Mutating a minibinder against ferredoxin

The target was ferredoxin: MTGDLTVDRDRCMGSGQCTFYAPKTFDLDDMSIAIVIDDHGDADDKIQMAIDVCPTRALARAAHTQNESD

The starting minibinder was: SPKFNKEDFTEEDQILMVQMFEREAKQKFKEGGAKGVQEVVDEYLEEAKEVADEKTLKKFERMLNNFKKNPEMAALL

Folding the sequences together gives this model.
């Protein structure tokens, strides 16, 4: 599963912008924290827009950065 | 500025409204801090009430109210 999405629950302030940019990929839970409902719910460019606009940088693609540091 | 229509408020229109909010909120935070953001939030809450259905309005309210509670997030946009 290339490009798996992650949410840093400690950084997420619950702005909800991601649910507009990629509504089939992201939702908010009962605590207003972003959750991934489908890693491939939207086109890649929509998902990337959601990641880029997150004011606290809570969203990331895990697979491309794993094992980067030693 | 774009005019949004209740009969045709698409996902693309929603994204456009969010982008307009993001740009204005960032600028108004620079100009007037938390008060500037609050004014933009109130403006977009009124617009969303006019054009969004109940489900979409709830999404806008969640986003806009979170910026009202944490206006410093606008500096990070």
């Amino acid at each position: 599963m290339t490009g798996d999405l992650t949410v840093d629950r400690d950084r997420c302030m619950g702005s909800g912008q991601c649910t507009f940019y990629a509504p089939k990929t992201f939702d908010l839970d009962d605590m207003s924290i972003a959750i991934v409902i489908d890693d491939h719910g939207d086109a890649d460019d929509k998902i990337q827009m959601a990641i880029d606009v997150c004011p606290t940088r809570a969203l990331a693609r895990a697979a491309h950065t794993q094992n980067e540091s030693d | 500025s774009p005019k949004f229509n209740k009969e045709d408020f698409t996902e693309e229109d929603q994204i456009l409204m969010v982008q307009m909010f993001e740009r204005e909120a960032k600028q108004k935070f620079k100009e007037g801090g938390a008060k500037g953001v609050q004014e933009v939030v109130d403006e977009y809450l009124e617009e969303a009430k006019e054009v969004a259905d109940e489900k979409t309005l709830k999404k806008f309210e969640r986003m806009l109210n979170n910026f009202k509670k944490n206006p410093e997030m606008a500096a990070l946009l």

All structures and changes in binding described here were predicted by computer, not measured.

The first candidate put F60→E into the starting design, the initial template, and was expected to hurt binding. F60, on the binder's third helix, had rested against the target's F20, whereas the mutant could not be placed reliably. A charged carboxylate was probably a poor neighbor for that aromatic ring.

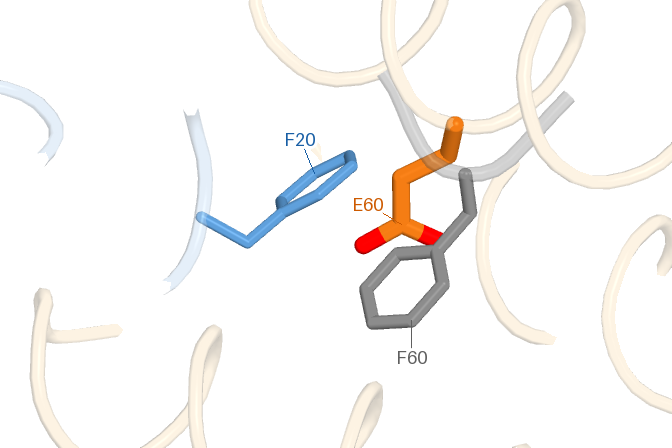
F60→E beside target F20, with the old side chain in gray, the new one in orange and target residues in blue. In every panel, a dashed line is a polar contact in that particular model; some don't hold up in repeat predictions, and the text doesn't count them.

I15→W + K59→Y came out far behind in the prediction. I15, on the binder's first helix, had touched target Y21, while K59, on the third, lay against target T19 and F20 and hydrogen-bonded to the T19 backbone. No dependable bound arrangement remained. Crowding by the larger rings or loss of the lysine's bond could have been responsible.

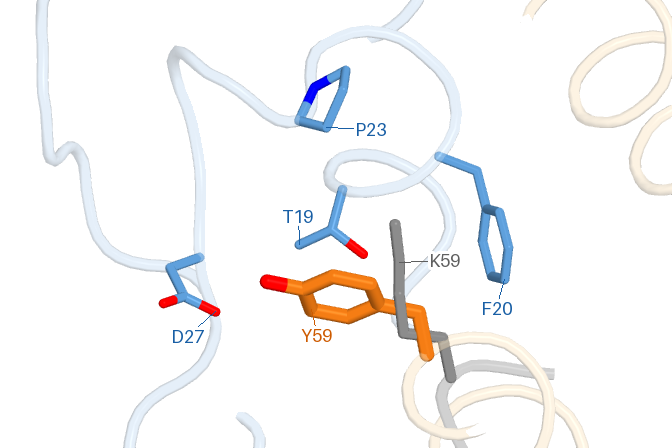
K59→Y with target T19, F20, P23 and D27.

I15→V + F67→H was predicted to be harmless. Valine still reached target Y21, and histidine, on the third helix, kept the phenylalanine's contact with target S15 but not Q17. Binder V18 and E22 settled against Q17, perhaps compensating, while binder N70 left target M13. With no net gain, the template stayed.

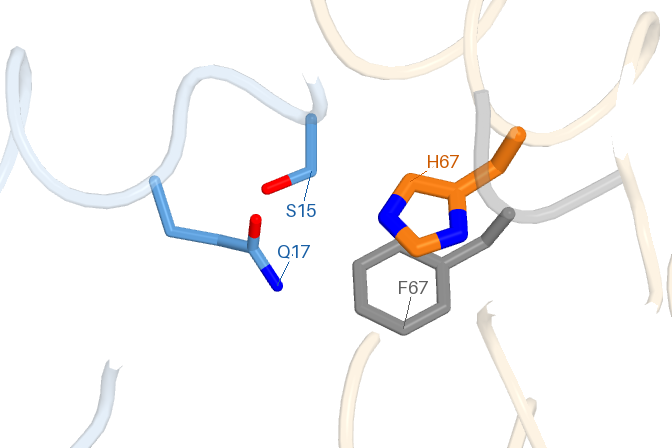
F67→H near target S15 and Q17.

F60→L came out level and was not kept. Leucine met target F20 as phenylalanine had. Set beside the glutamate result, this suggested that the position needed a nonpolar side chain, though not necessarily a ring.

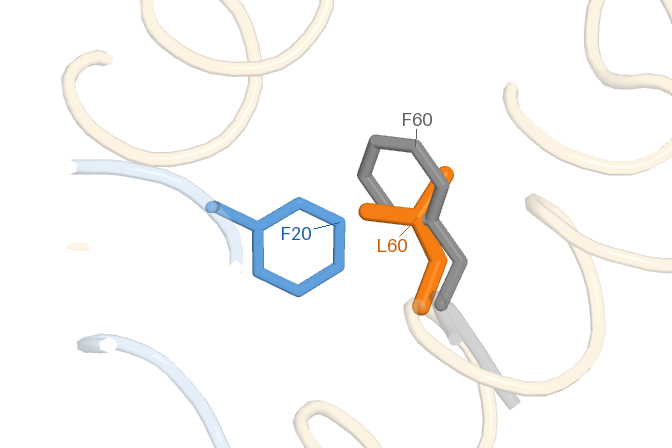
F60→L next to target F20.

N70→L was expected to make little difference. In the loop after the binder's third helix, either residue touched target M13, and binder E22 added contact with target Q17. A greasier neighbor for the methionine was apparently not enough, and the template was unchanged.

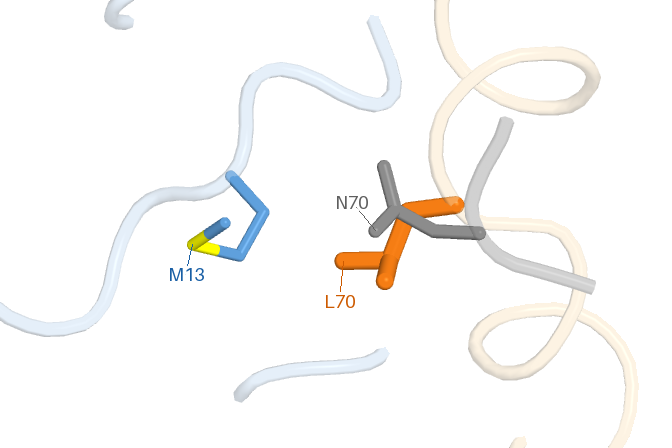
N70→L beside target M13.

N70→H + M73→L came out ahead in the prediction. Histidine maintained the loop's contact with target M13, while leucine, on the fourth helix, stayed against target M13 and P55 but gave up S15. The ring and the branched side chain may have fitted this nonpolar patch more snugly, though neither was tested alone. This candidate became the template.

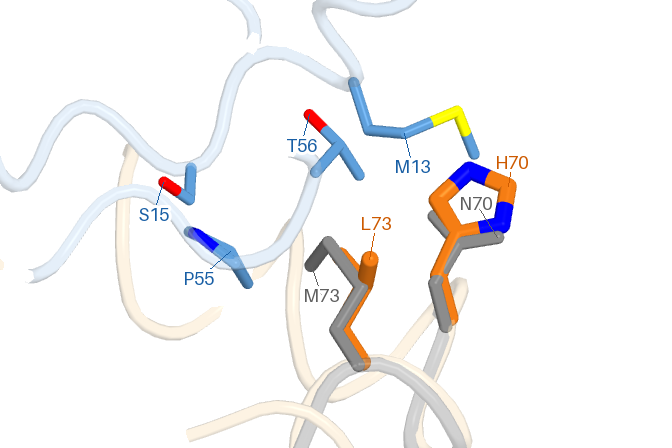
N70→H + M73→L among target M13, S15, P55 and T56.

Q19→M left predicted binding about the same. Both side chains leaned on target Y21 from the first helix, so the glutamine's amide seemed dispensable. Binder R62 gained a hydrogen bond to target S32 without evident benefit, and the mutation was dropped.

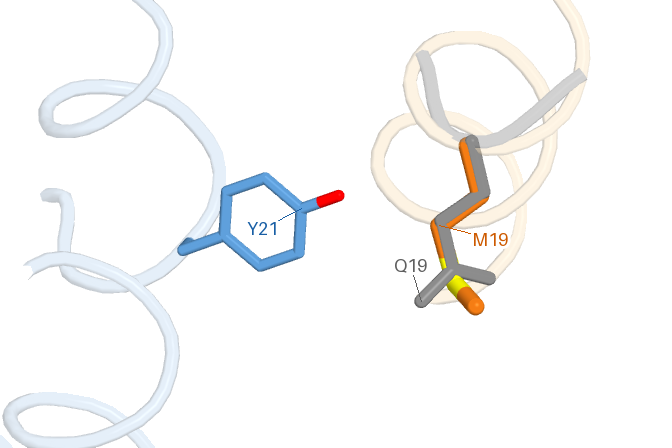
Q19→M alongside target Y21.

With I15→V + E24→D + F29→Y + V41→A, the candidate was expected to be a stronger binder. V15 preserved the contact with target Y21, and binder Q14 now reached target F20. The other three positions, on the first and second helices, had no lasting contact with the target before or after. They may have adjusted how the helices sat, but the credit could not be divided. All four mutations entered the template.

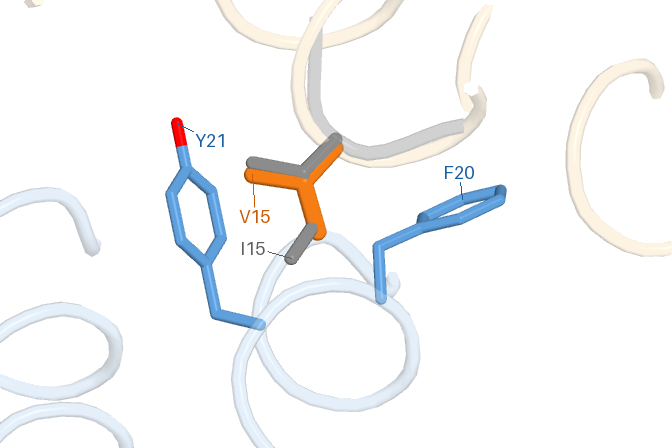
I15→V with target F20 and Y21.

V15→S + V18→I was predicted to be very harmful. On the first helix, isoleucine retained V18's contacts with target F20 and Y21, but serine only grazed those rings, where V15 had sat against Y21. Losing nonpolar cover was a plausible cause, although extra bulk at position 18 could also have contributed.

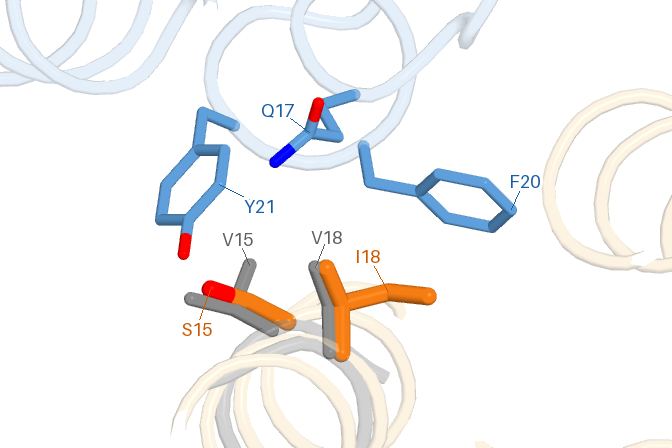
V15→S + V18→I near target Q17, F20 and Y21.

F67→W was expected to help, and it joined the template. Phenylalanine had touched target S15 and Q17. Tryptophan lay against S15 and P55 and hydrogen-bonded to the S15 backbone. Its larger ring carries an NH donor that phenylalanine lacks, which likely suited this target loop. Binder N66 also gained a bond to the target's G14 backbone and binder M63 reached target G16, though both left S15, and binder V18 lost target Y21.

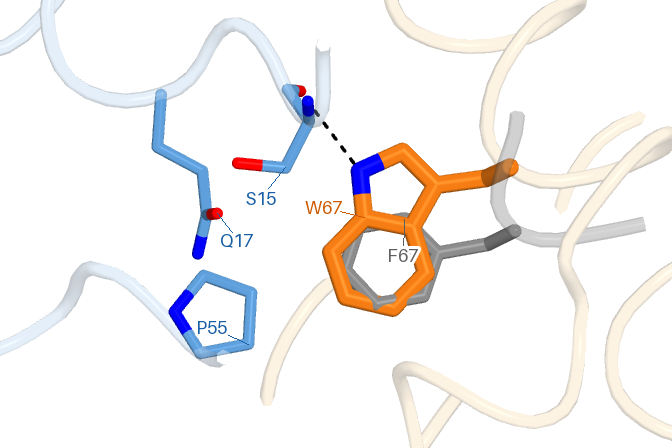
F67→W with target S15, Q17 and P55.

V18→I + Q19→L + E22→N + W67→F fell far behind in the prediction. Isoleucine kept the contacts with target Q17 and F20, but leucine scarcely reached target Y21. Asparagine, shorter than glutamate, still bonded to Q17 from the first helix but lost both the bond and the packing with Y21. Phenylalanine gave up target P55 and the S15 backbone bond. Several losses probably added up.

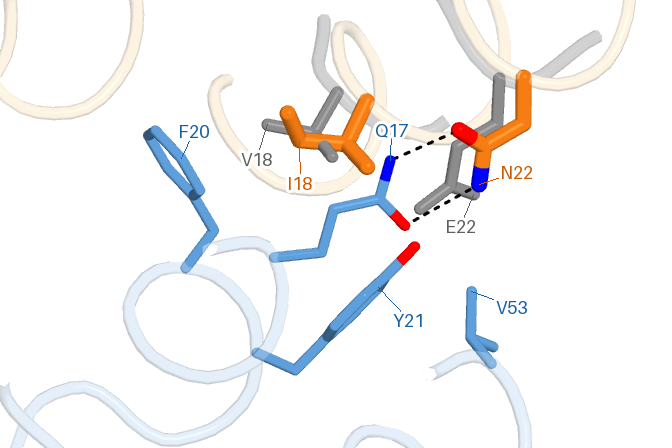
V18→I and E22→N among target Q17, F20, Y21 and V53.

L16→E + K35→D + W67→F + H70→N was expected to give a much weaker binder. Binder positions 16 and 35 had no stable target contact in either form. Phenylalanine regained target Q17 but lost P55 and the S15 bond, and asparagine merely brushed target M13. These losses offered the simplest explanation, though the added negative charge might also have mattered.

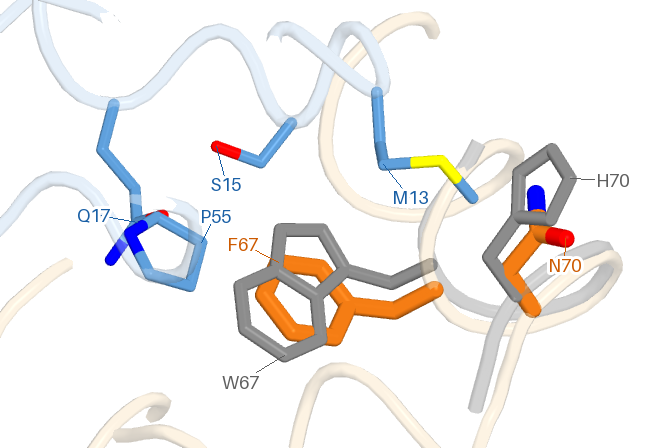
W67→F and H70→N with target M13, S15, Q17 and P55.

F60→I was predicted to be neutral and was not adopted. Isoleucine stayed against target F20, although binder Q14 slipped off that ring and binder M63 left target Q17. Again, nonpolar character seemed to matter more here than exact shape.

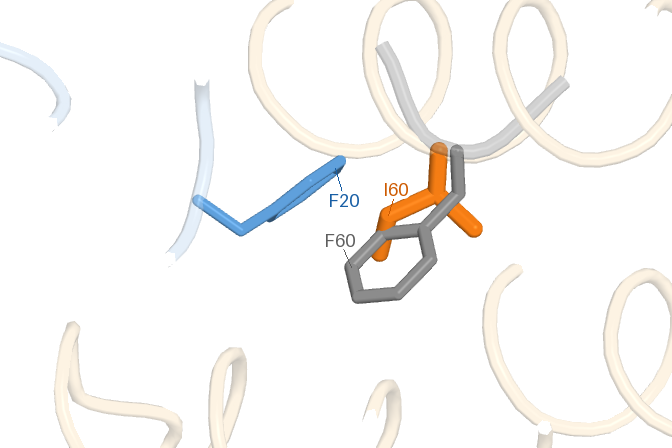
F60→I beside target F20.

V18→Y + M63→H was expected to hurt badly. Binder V18 and M63, from the first and third helices, had both touched target Q17 and F20, with M63 also covering G16. The mutant had no trustworthy placement. Tyrosine may have been too large, or histidine too polar and rigid to replace a flexible methionine.

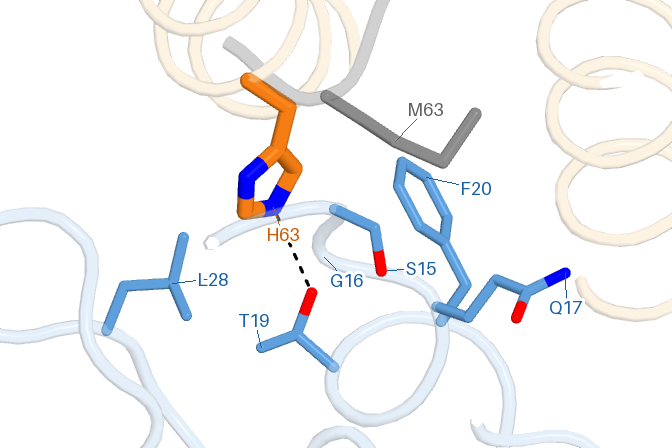
M63→H among target S15, G16, Q17, T19, F20 and L28.

The prediction put Q14→Y + V15→G + V18→N + N66→L far behind. The three first-helix residues had covered target Q17, F20 and Y21, and N66 had bonded to the target's G14 backbone. The new binding arrangement was too uncertain to read. Glycine and asparagine offer less nonpolar surface than valine, and leucine's side chain cannot hydrogen-bond, so several causes were possible.

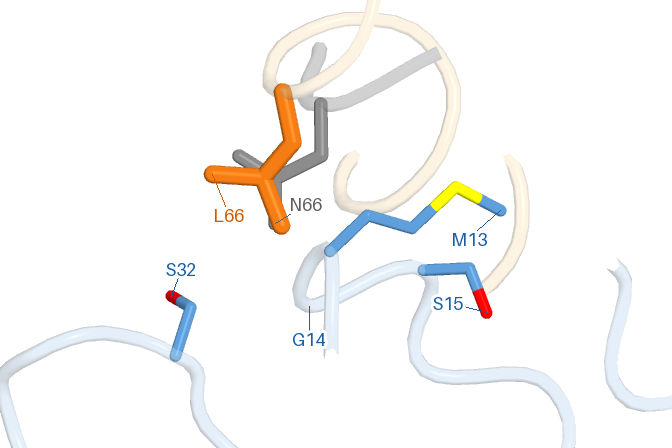
N66→L near target M13, G14, S15 and S32.

W67→F + H70→N was predicted to be strongly harmful. Asparagine still touched target M13, but phenylalanine traded target P55 and the S15 bond for contact with Q17, and binder M63 lost target G16. The pair thus sufficed for a large predicted loss without the acidic mutations tried earlier, consistent with tryptophan's benefit on its own.

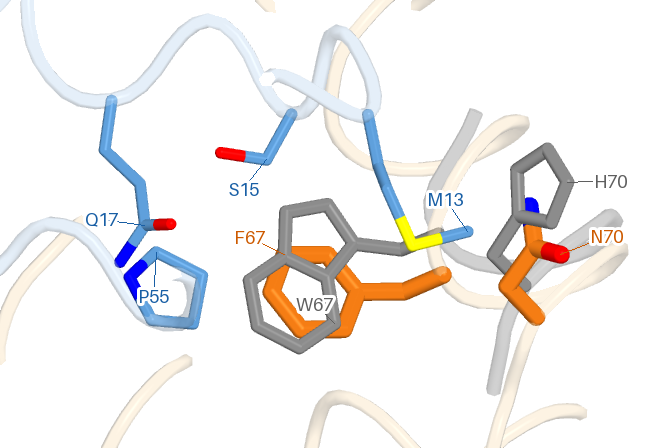
W67→F + H70→N beside target M13, S15, Q17 and P55.

With E11→F + K59→V, a far weaker binder was expected. E11, on the first helix, had only skimmed target P23, whereas phenylalanine settled on target T19 and F20, previously K59's partners. Valine lost the T19 backbone bond and just grazed target G14, S15 and S32. The binder shifted, rearranging its first-helix contacts, and the new ones apparently could not replace the old.

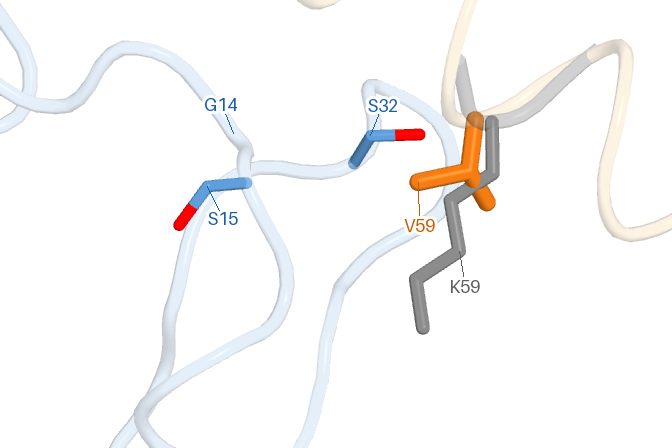
K59→V near target G14, S15 and S32, with the old binder laid onto the new pose.

V18→I + L45→E came out behind in the prediction. Isoleucine kept target F20 but exchanged Q17 for Y21, while binder Q14 lost F20 and binder M63 lost Q17. Position 45, on the binder's second helix, made no persistent target contact either way. Glutamate there might have disturbed the fold, or isoleucine might have nudged its neighbors; the contacts did not settle which.

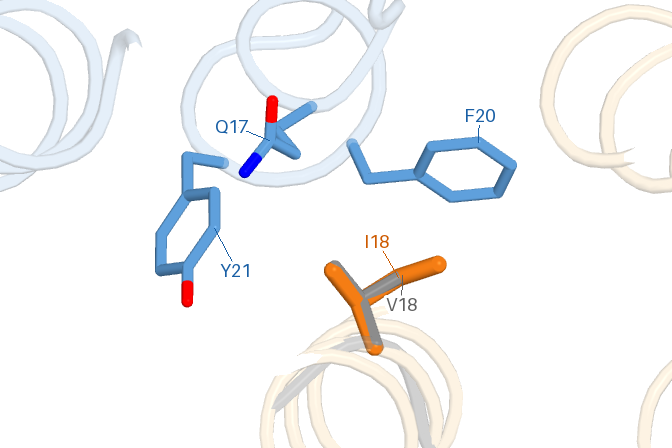
V18→I with target Q17, F20 and Y21.

The best design was the template carrying I15→V + E24→D + F29→Y + V41→A + F67→W + N70→H + M73→L, which was expected to be a much stronger binder than the start.

Its sequence was: SPKFNKEDFTEEDQVLMVQMFERDAKQKYKEGGAKGVQEVADEYLEEAKEVADEKTLKKFERMLNNWKKHPELAALL

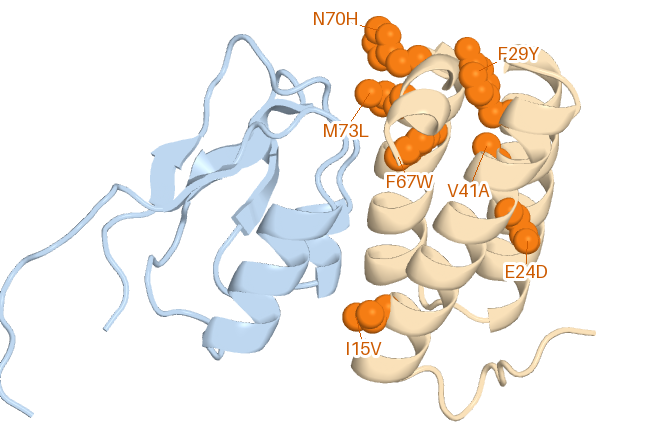
The final complex, with the target in pale blue, the binder in pale orange and side chains that differ from the start as orange spheres.

Against the target's F20 and Y21, the predictions favored compact nonpolar residues at binder positions 15 and 18, with valine at both in the best design. Position 60 accepted phenylalanine, leucine or isoleucine, and position 19 glutamine or methionine. They also favored keeping binder M63 against target G16, Q17 and F20, along with the hydrogen bonds from binder E22 to target Q17 and Y21, and from binder K59 and N66 to the target backbone at T19 and G14. Those four binder residues, however, were changed only alongside others.

At the target's loops around M13, S15 and P55, the clearest predicted preference was tryptophan at binder position 67, offering both a broad ring and a backbone hydrogen bond. Binder H70 and L73 were favored as a pair. The predictions argued against a negative charge at position 60 and, from combined mutations only, against tiny, polar or very bulky residues at 15 and 18, even isoleucine at 18, and replacements that removed the interface's hydrogen bonds.